Side-chain swaps in a minibinder against a TIGR04076 family protein

A lone tryptophan sits at the binding site of the target, a TIGR04076 family protein from Bacillota, on a surface formed by a helix and neighbouring loops.

Target sequence: METEKCYDVKITILKKLKVEDIHKDYAKDNIPVICAKGQEGDEYISKNCEMPDKFCAGAWEGLKSKVALLASGGNSPYVKQDGTAIHSCNDGLHPVIYKLERIEA

Starting binder, 81 residues: SRRRRRIKRDLRRLLRILRRAGVDSGFDADRGDADRRVARHPARVAHVLVKLFAQGDQLASVDPRSRRRIRRLIRRLRARL

Co-folded model of the target and the binder:
Amino acid sequence: METEKCYDVKITILKKLKVEDIHKDYAKDNIPVICAKGQEGDEYISKNCEMPDKFCAGAWEGLKSKVALLASGGNSPYVKQDGTAIHSCNDGLHPVIYKLERIEA
Amino acid sequence: SRRRRRIKRDLRRLLRILRRAGVDSGFDADRGDADRRVARHPARVAHVLVKLFAQGDQLASVDPRSRRRIRRLIRRLRARL
Repeated sequence: METEKCYDVKITILKKLKVEDIHKDYAKDNIPVICAKGQEGDEYISKNCEMPDKFCAGAWEGLKSKVALLASGGNSPYVKQDGTAIHSCNDGLHPVIYKLERIEA
Repeated sequence: SRRRRRIKRDLRRLLRILRRAGVDSGFDADRGDADRRVARHPARVAHVLVKLFAQGDQLASVDPRSRRRIRRLIRRLRARL
């Protein structure tokens, strides 16, 4: 049917990274060394390509195009498993790695 | 159908302009996969792109002529959905 809904996409916080040498050299005093938002393993659902409730808006700005690809039925060209993508937020001082997974009904 | 063909045509033009303008659509890393998605599920691709470009201003750094063309194509796709 030409009006098919797009797929929902699950977003999982896989890993919070420390870049201690860079953070030490360049970050202002009040900037944490590790992202303060969410915990590894936390899951969010993007429905209809929309930002999930309580999700980081900054991370969403970098992820939403990748969510759109998966939600269309497309796949990452870099990841072994169809329906999965691995991406980071755009922050260089306390990066977070996310797993995106298409939810197929 | 005529609607399906129009959506496909507009999507192909839109994706080409976005790529040339350096705008991240999510579909530029693998053009073969993008072409297959447009061919097989044009309405779904149109839907996700309309949603993507409704969220924020990804076109702020794009030249005014390309920005107008992109916005016109998005409006046309939205009207056909």

All structures and all effects of swaps are inferred by computation, not measured. Each mutant is made from the current lead, initially the starting binder, and compared with it.

Binder loop residue Asp24 hydrogen-bonds to target Ser65 and forms a salt bridge with Lys66, while binder Gly56 grazes target Lys64. Is the predicted effect of Asp24Gln/Gly56Tyr on affinity positive, negative or null?

Result: Strongly negative. No reliable bound arrangement emerges. Losing the charge pair or crowding the loop with tyrosine could each be responsible.

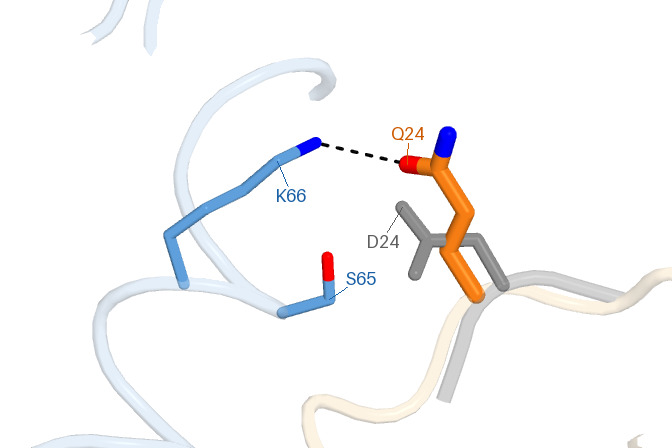
Asp24Gln beside target Ser65 and Lys66, with the old side chain gray, the new one orange and target residues blue. Here and below, any dashes link polar atoms that lie close in one sampled model; a bond that most other predictions lack is treated as absent in the text.

Leu18, in the binder's first helix, makes no lasting target contact. Can you tell whether Leu18Val improves predicted affinity?

Result: No, it holds about steady. Valine makes no lasting contact either, and the swap is not kept.

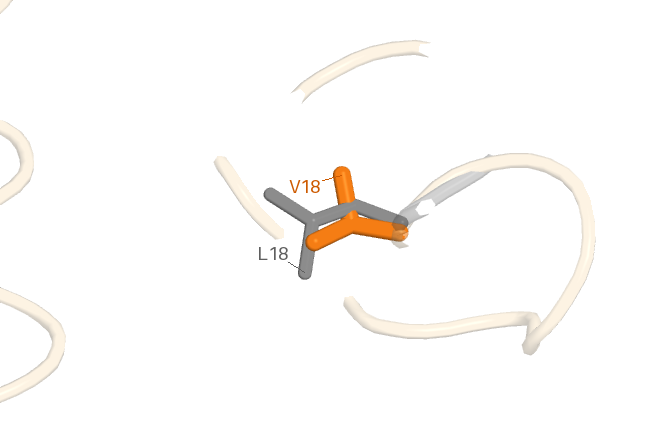
Leu18Val, with no target residue near enough to draw.

In the binder's third helix, Val48 nestles against target Cys6, Cys49, Ala68, Ala71 and Ser72. Binder Lys51 lies along target Asn48 and Cys49 and pairs with Glu50. How would you describe the impact of Val48Ala/Lys51Leu on modelled binding?

Result: Very negative, most likely. The binder cannot be placed with confidence, perhaps because it loses packing and a salt bridge together.

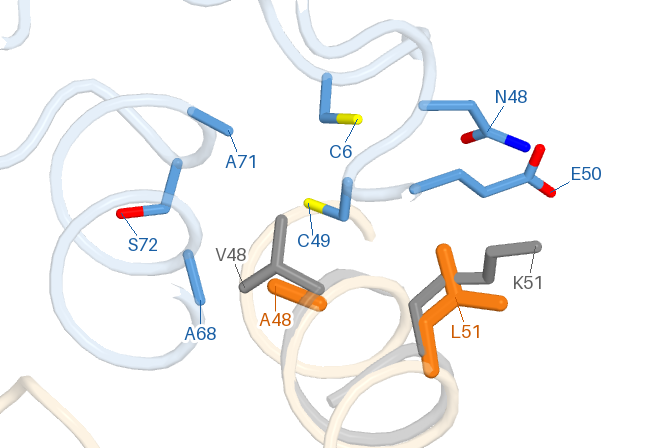
Val48Ala/Lys51Leu overlaid on the lead's pose, with target Cys6, Cys49, Glu50 and Ala68.

Binder loop residue Phe27 rests on target Leu69 and Ser72, and binder Gly56 skims target Lys64. Is the computed effect of Phe27Asp/Gly56Ala on affinity positive, negative or null?

Result: Strongly negative. No convincing complex forms. Aspartate would suit a leucine surface poorly, though losing glycine's flexibility may also matter.

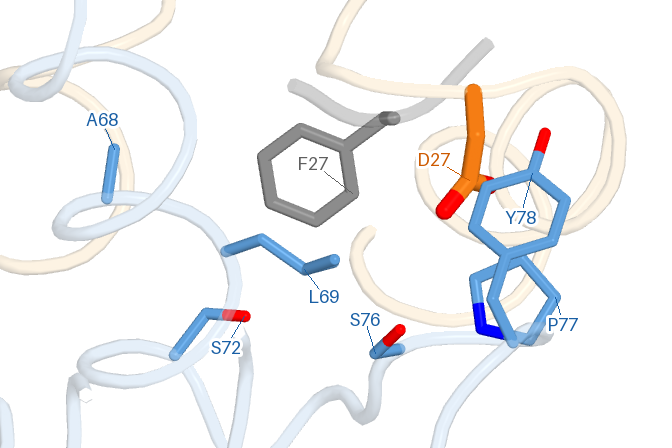
Phe27Asp overlaid on the lead's pose, near target Leu69, Ser72 and Tyr78.

Binder Val48 sits between the target's helix and cysteines, whereas Pro64, in the binder's fourth helix, has no regular target partner. Does Val48Ala/Pro64Ala improve expected affinity?

Result: No, it is roughly unchanged, and neither swap is kept. Ala48 reaches only target Ala68 and Ser72. New contacts, from binder Leu52 to target Ala68 and binder Arg44 to target Tyr7, may compensate.

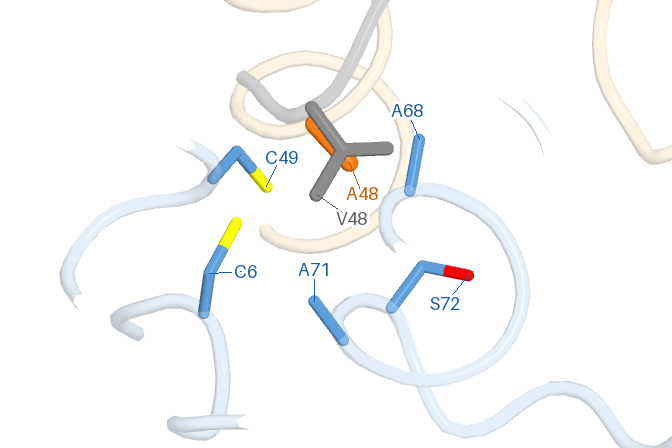
Val48Ala among target Cys6, Cys49, Ala68, Ala71 and Ser72.

In the binder's third helix, Ala43 brushes target Glu2. Its neighbour Arg44 pairs with target Glu4 and leans on Cys6, Tyr7 and Ser72. What impact does Ala43Arg/Arg44Asp have on predicted binding?

Result: A large negative one, most likely. The binder's placement becomes uncertain. Aspartate may repel target Glu4, but the two swaps cannot be separated here.

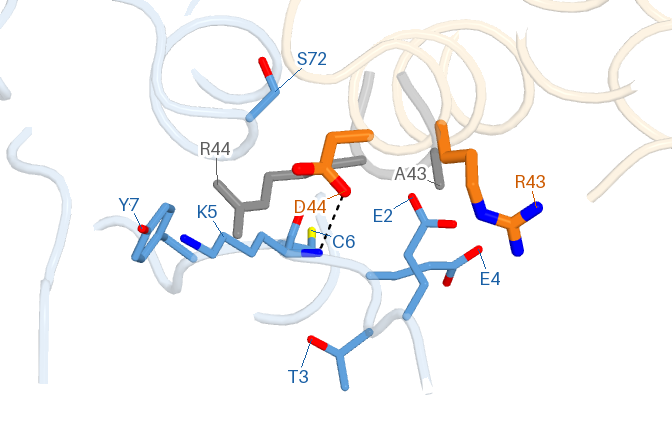
Ala43Arg/Arg44Asp near target Glu2, Glu4, Cys6, Tyr7 and Ser72.

Binder Lys51 runs past target Asn48 and Cys49 to pair with Glu50. Is the modelled effect of Lys51Arg on affinity positive, negative or null?

Result: Negative. Arginine keeps the salt bridge but loses contact with target Asn48, suggesting that shape matters as well as charge.

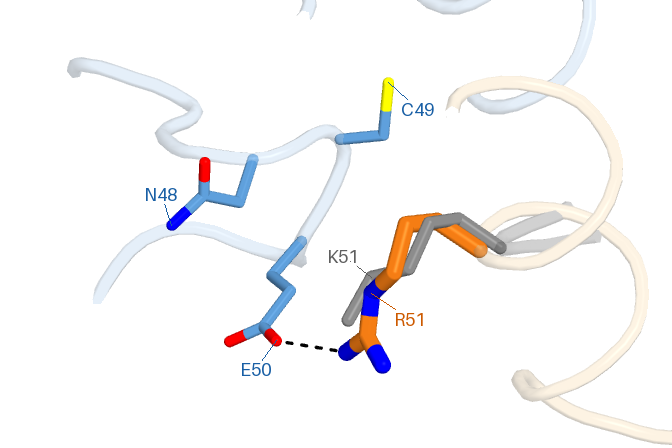
Lys51Arg beside target Asn48, Cys49 and Glu50.

His47, in the binder's third helix, touches target Cys6 and hydrogen-bonds to Asn48. Can you tell whether His47Phe improves predicted affinity?

Result: Yes, it improves, and this mutant becomes the current lead. Phenylalanine packs against both target residues. The larger, nonpolar ring probably fits well enough to outweigh losing that hydrogen bond and another from binder His41 to target Glu4.

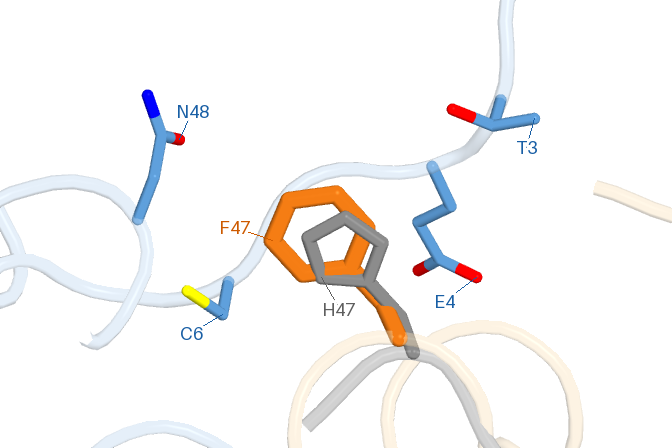
His47Phe with target Thr3, Glu4, Cys6 and Asn48.

Arg37, in the binder's second helix, lies across target Gly73 and Gly74. How would you describe the impact of Arg37Leu on computed binding?

Result: Very negative, most likely. No dependable bound structure results, and the old glycine contacts alone do not explain why.

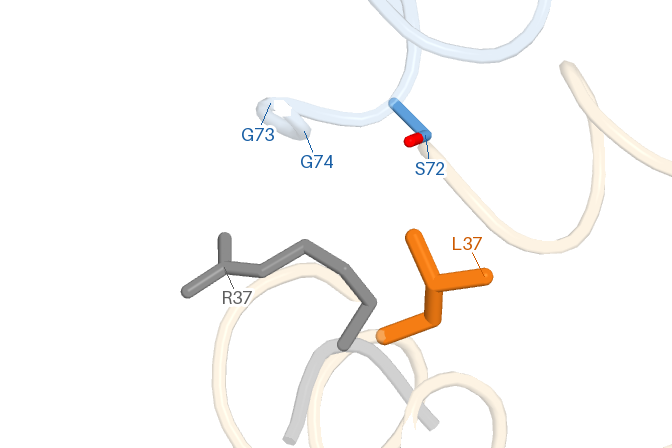
Arg37Leu overlaid on the lead's pose, with target Ser72, Gly73 and Gly74.

Binder Arg37 covers those glycines, while binder loop residue Asp57 has no consistent target contact. Is the expected effect of Arg37Leu/Asp57Ser on affinity positive, negative or null?

Result: Strongly negative. The complex is again uncertain, so removing this acid does not rescue Arg37Leu.

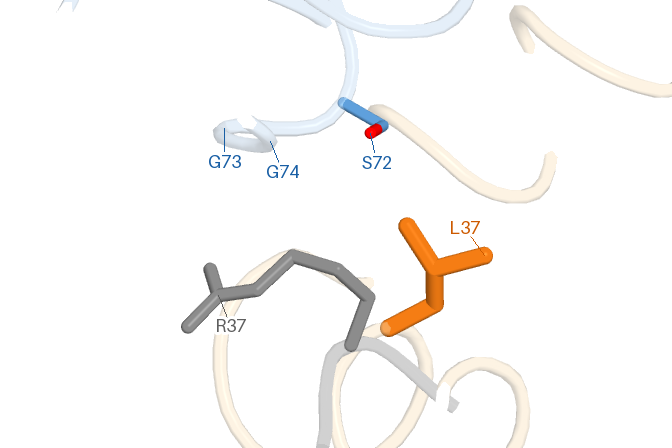
Arg37Leu superimposed on the lead's pose, beside target Ser72, Gly73 and Gly74.

Binder Val48 spans target Cys6, Cys49, Ala68, Ala71 and Ser72. Does Val48Ala alone improve predicted affinity?

Result: No, it drops. Alanine touches only target Ala68, which binder Leu52 now also reaches, and binder Phe27 loses target Ser72. Alanine probably underfills the space. The earlier neutral mutant also differed at binder positions 47 and 64, so the cost seems to depend on context.

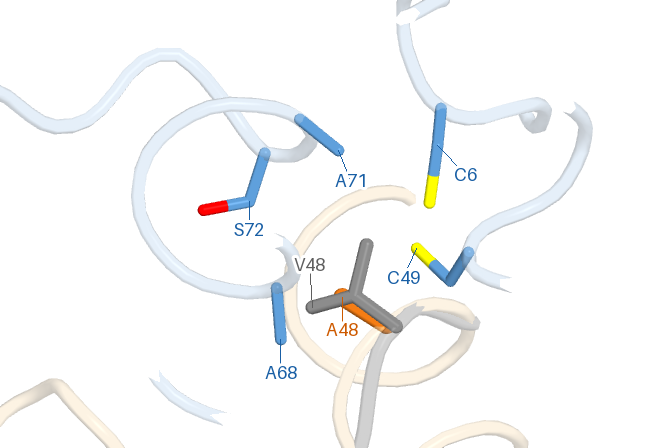
Val48Ala facing target Cys6, Cys49, Ala68, Ala71 and Ser72.

Binder Val48 fills that same hollow, and binder loop residue Gln58 touches and hydrogen-bonds to target Lys64. What impact does Val48Ala/Gln58Ser have on modelled binding?

Result: Negative, most likely. Serine preserves the hydrogen bond, while alanine again reaches only target Ala68. Val48Ala could account for the decline by itself.

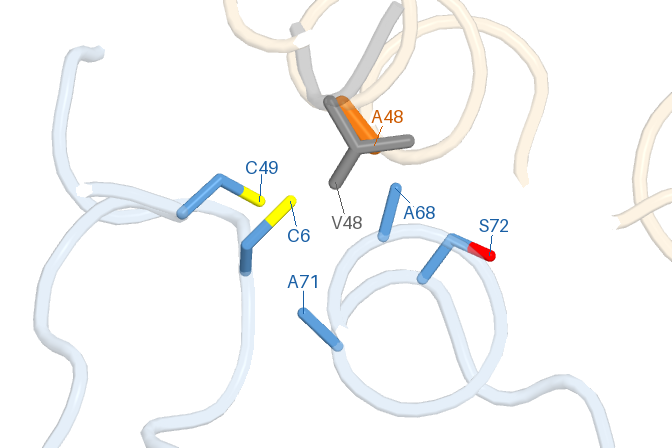
Val48Ala surrounded by target Cys6, Cys49, Ala68, Ala71 and Ser72.

Binder Arg44 pairs with target Glu4, hydrogen-bonds to the Lys5 backbone and contacts Cys6, Tyr7 and Ser72. Is the computed effect of Arg44Glu on affinity positive, negative or null?

Result: Strongly negative. Glutamate touches only target Glu4, and binder Val48 loses target Cys6. As with aspartate, a shorter, acidic side chain seems ill-suited to the target's glutamate-rich N-terminal stretch.

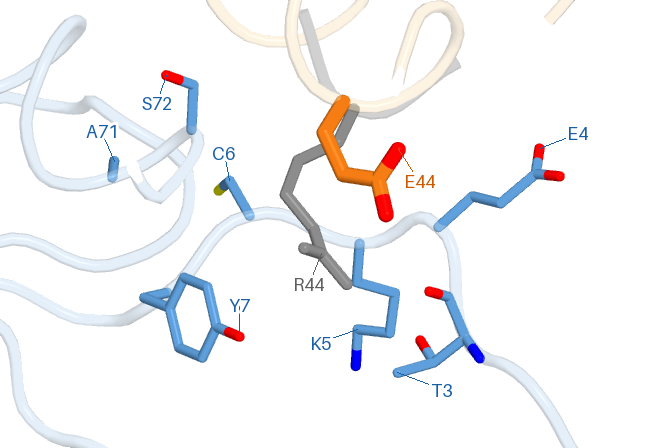
Arg44Glu near target Glu4, Lys5, Cys6, Tyr7 and Ser72.

Binder Lys51 offers its carbon chain to target Asn48 and Cys49 and its charge to Glu50. Can you tell whether Lys51Leu improves expected affinity?

Result: No, it falls sharply. Leucine keeps the packing, which points to the missing salt bridge as the cause. Binder Phe47 also loses target Asn48, and binder Gln55 loses its backbone hydrogen bond to target Lys64.

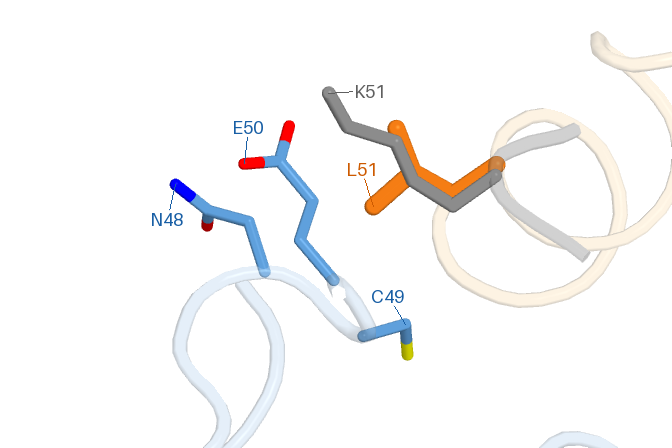
Lys51Leu beside target Asn48, Cys49 and Glu50.

In the binder's loops, Ala29 rests on target Pro77, and Gln58 hydrogen-bonds to target Lys64. How would you describe the impact of Ala29Asp/Gln58Glu on predicted binding?

Result: Negative, most likely. Glu58 gains a salt bridge with target Lys64 but sits near the like-charged Glu61. Binder Asp29 still meets the proline, while binder Phe27 loses target Leu69. Either repulsion or a charge against a nonpolar ring could be to blame.

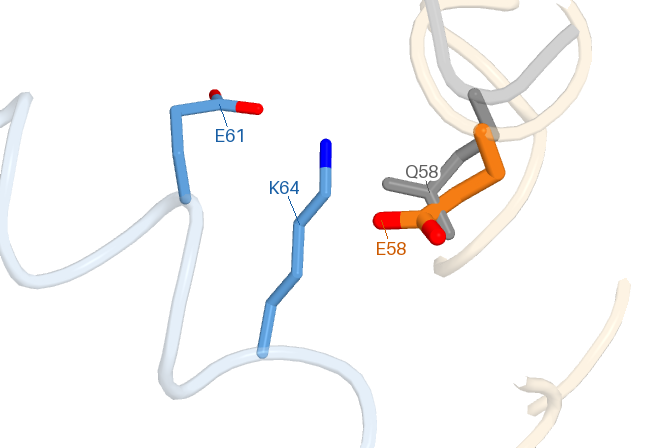
Gln58Glu with target Glu61 and Lys64.

In the binder's second helix, Asp33 lightly brushes target Leu69, Gly74 and Asn75, while binder Arg37 covers target Gly73 and Gly74. Is the modelled effect of Asp33Ala/Arg37Leu on affinity positive, negative or null?

Result: Positive, and both swaps join the current lead. Ala33 has no stable target contact, Leu37 settles on target Ser72 and Gly73, and binder Arg44 gains a hydrogen bond to that serine's backbone. Since Arg37Leu alone fares badly, leucine appears to need Asp33Ala. Perhaps Arg37 balances the charge of Asp33, one helical turn away, and removing only the arginine strands an acid near the interface.

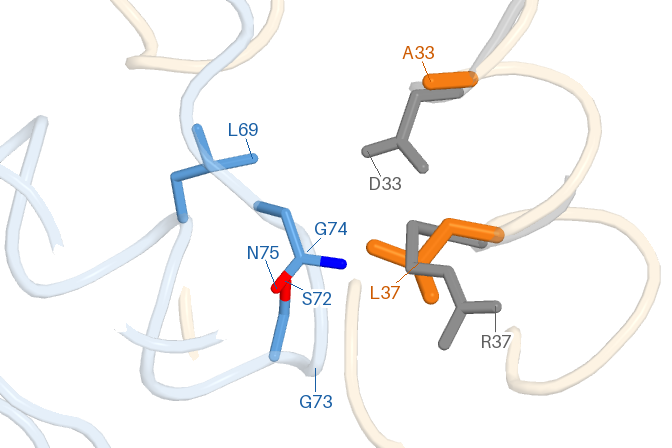
Asp33Ala/Arg37Leu with target Leu69, Ser72, Gly73, Gly74 and Asn75.

The best design overall carries Asp33Ala/Arg37Leu/His47Phe. Its interface is confidently modelled, and it is predicted to bind far better than the starting binder.

Final sequence: SRRRRRIKRDLRRLLRILRRAGVDSGFDADRGAADRLVARHPARVAFVLVKLFAQGDQLASVDPRSRRRIRRLIRRLRARL

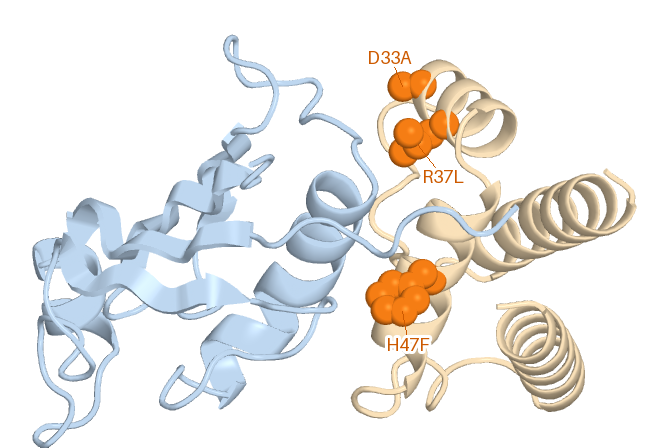
The final complex, with the target pale blue, the binder pale orange and the changed side chains as orange spheres.

The predictions favor an interface built on the binder's third helix. They prefer a long, basic Arg44 against target Cys6, Tyr7 and Ser72, and an aromatic Phe47 over target Cys6 and Asn48. Binder Val48 fills the hollow by target Ala68, and binder Lys51 pairs with target Glu50. In the binder's second helix, Leu37 is favored only alongside Ala33, which is untested alone.

Around this core, the best model retains binder Asp24 at target Lys66, binder Phe27 on target Leu69, and binder Gln55 hydrogen-bonded to target Trp60, though no mutant isolates their contributions. The predictions argue against an acid at binder position 44, alanine at 48, and leucine or arginine at 51. More tentatively, because the swaps come in pairs, they discourage replacing binder Gly56 or adding acids at binder positions 27, 29 and 58.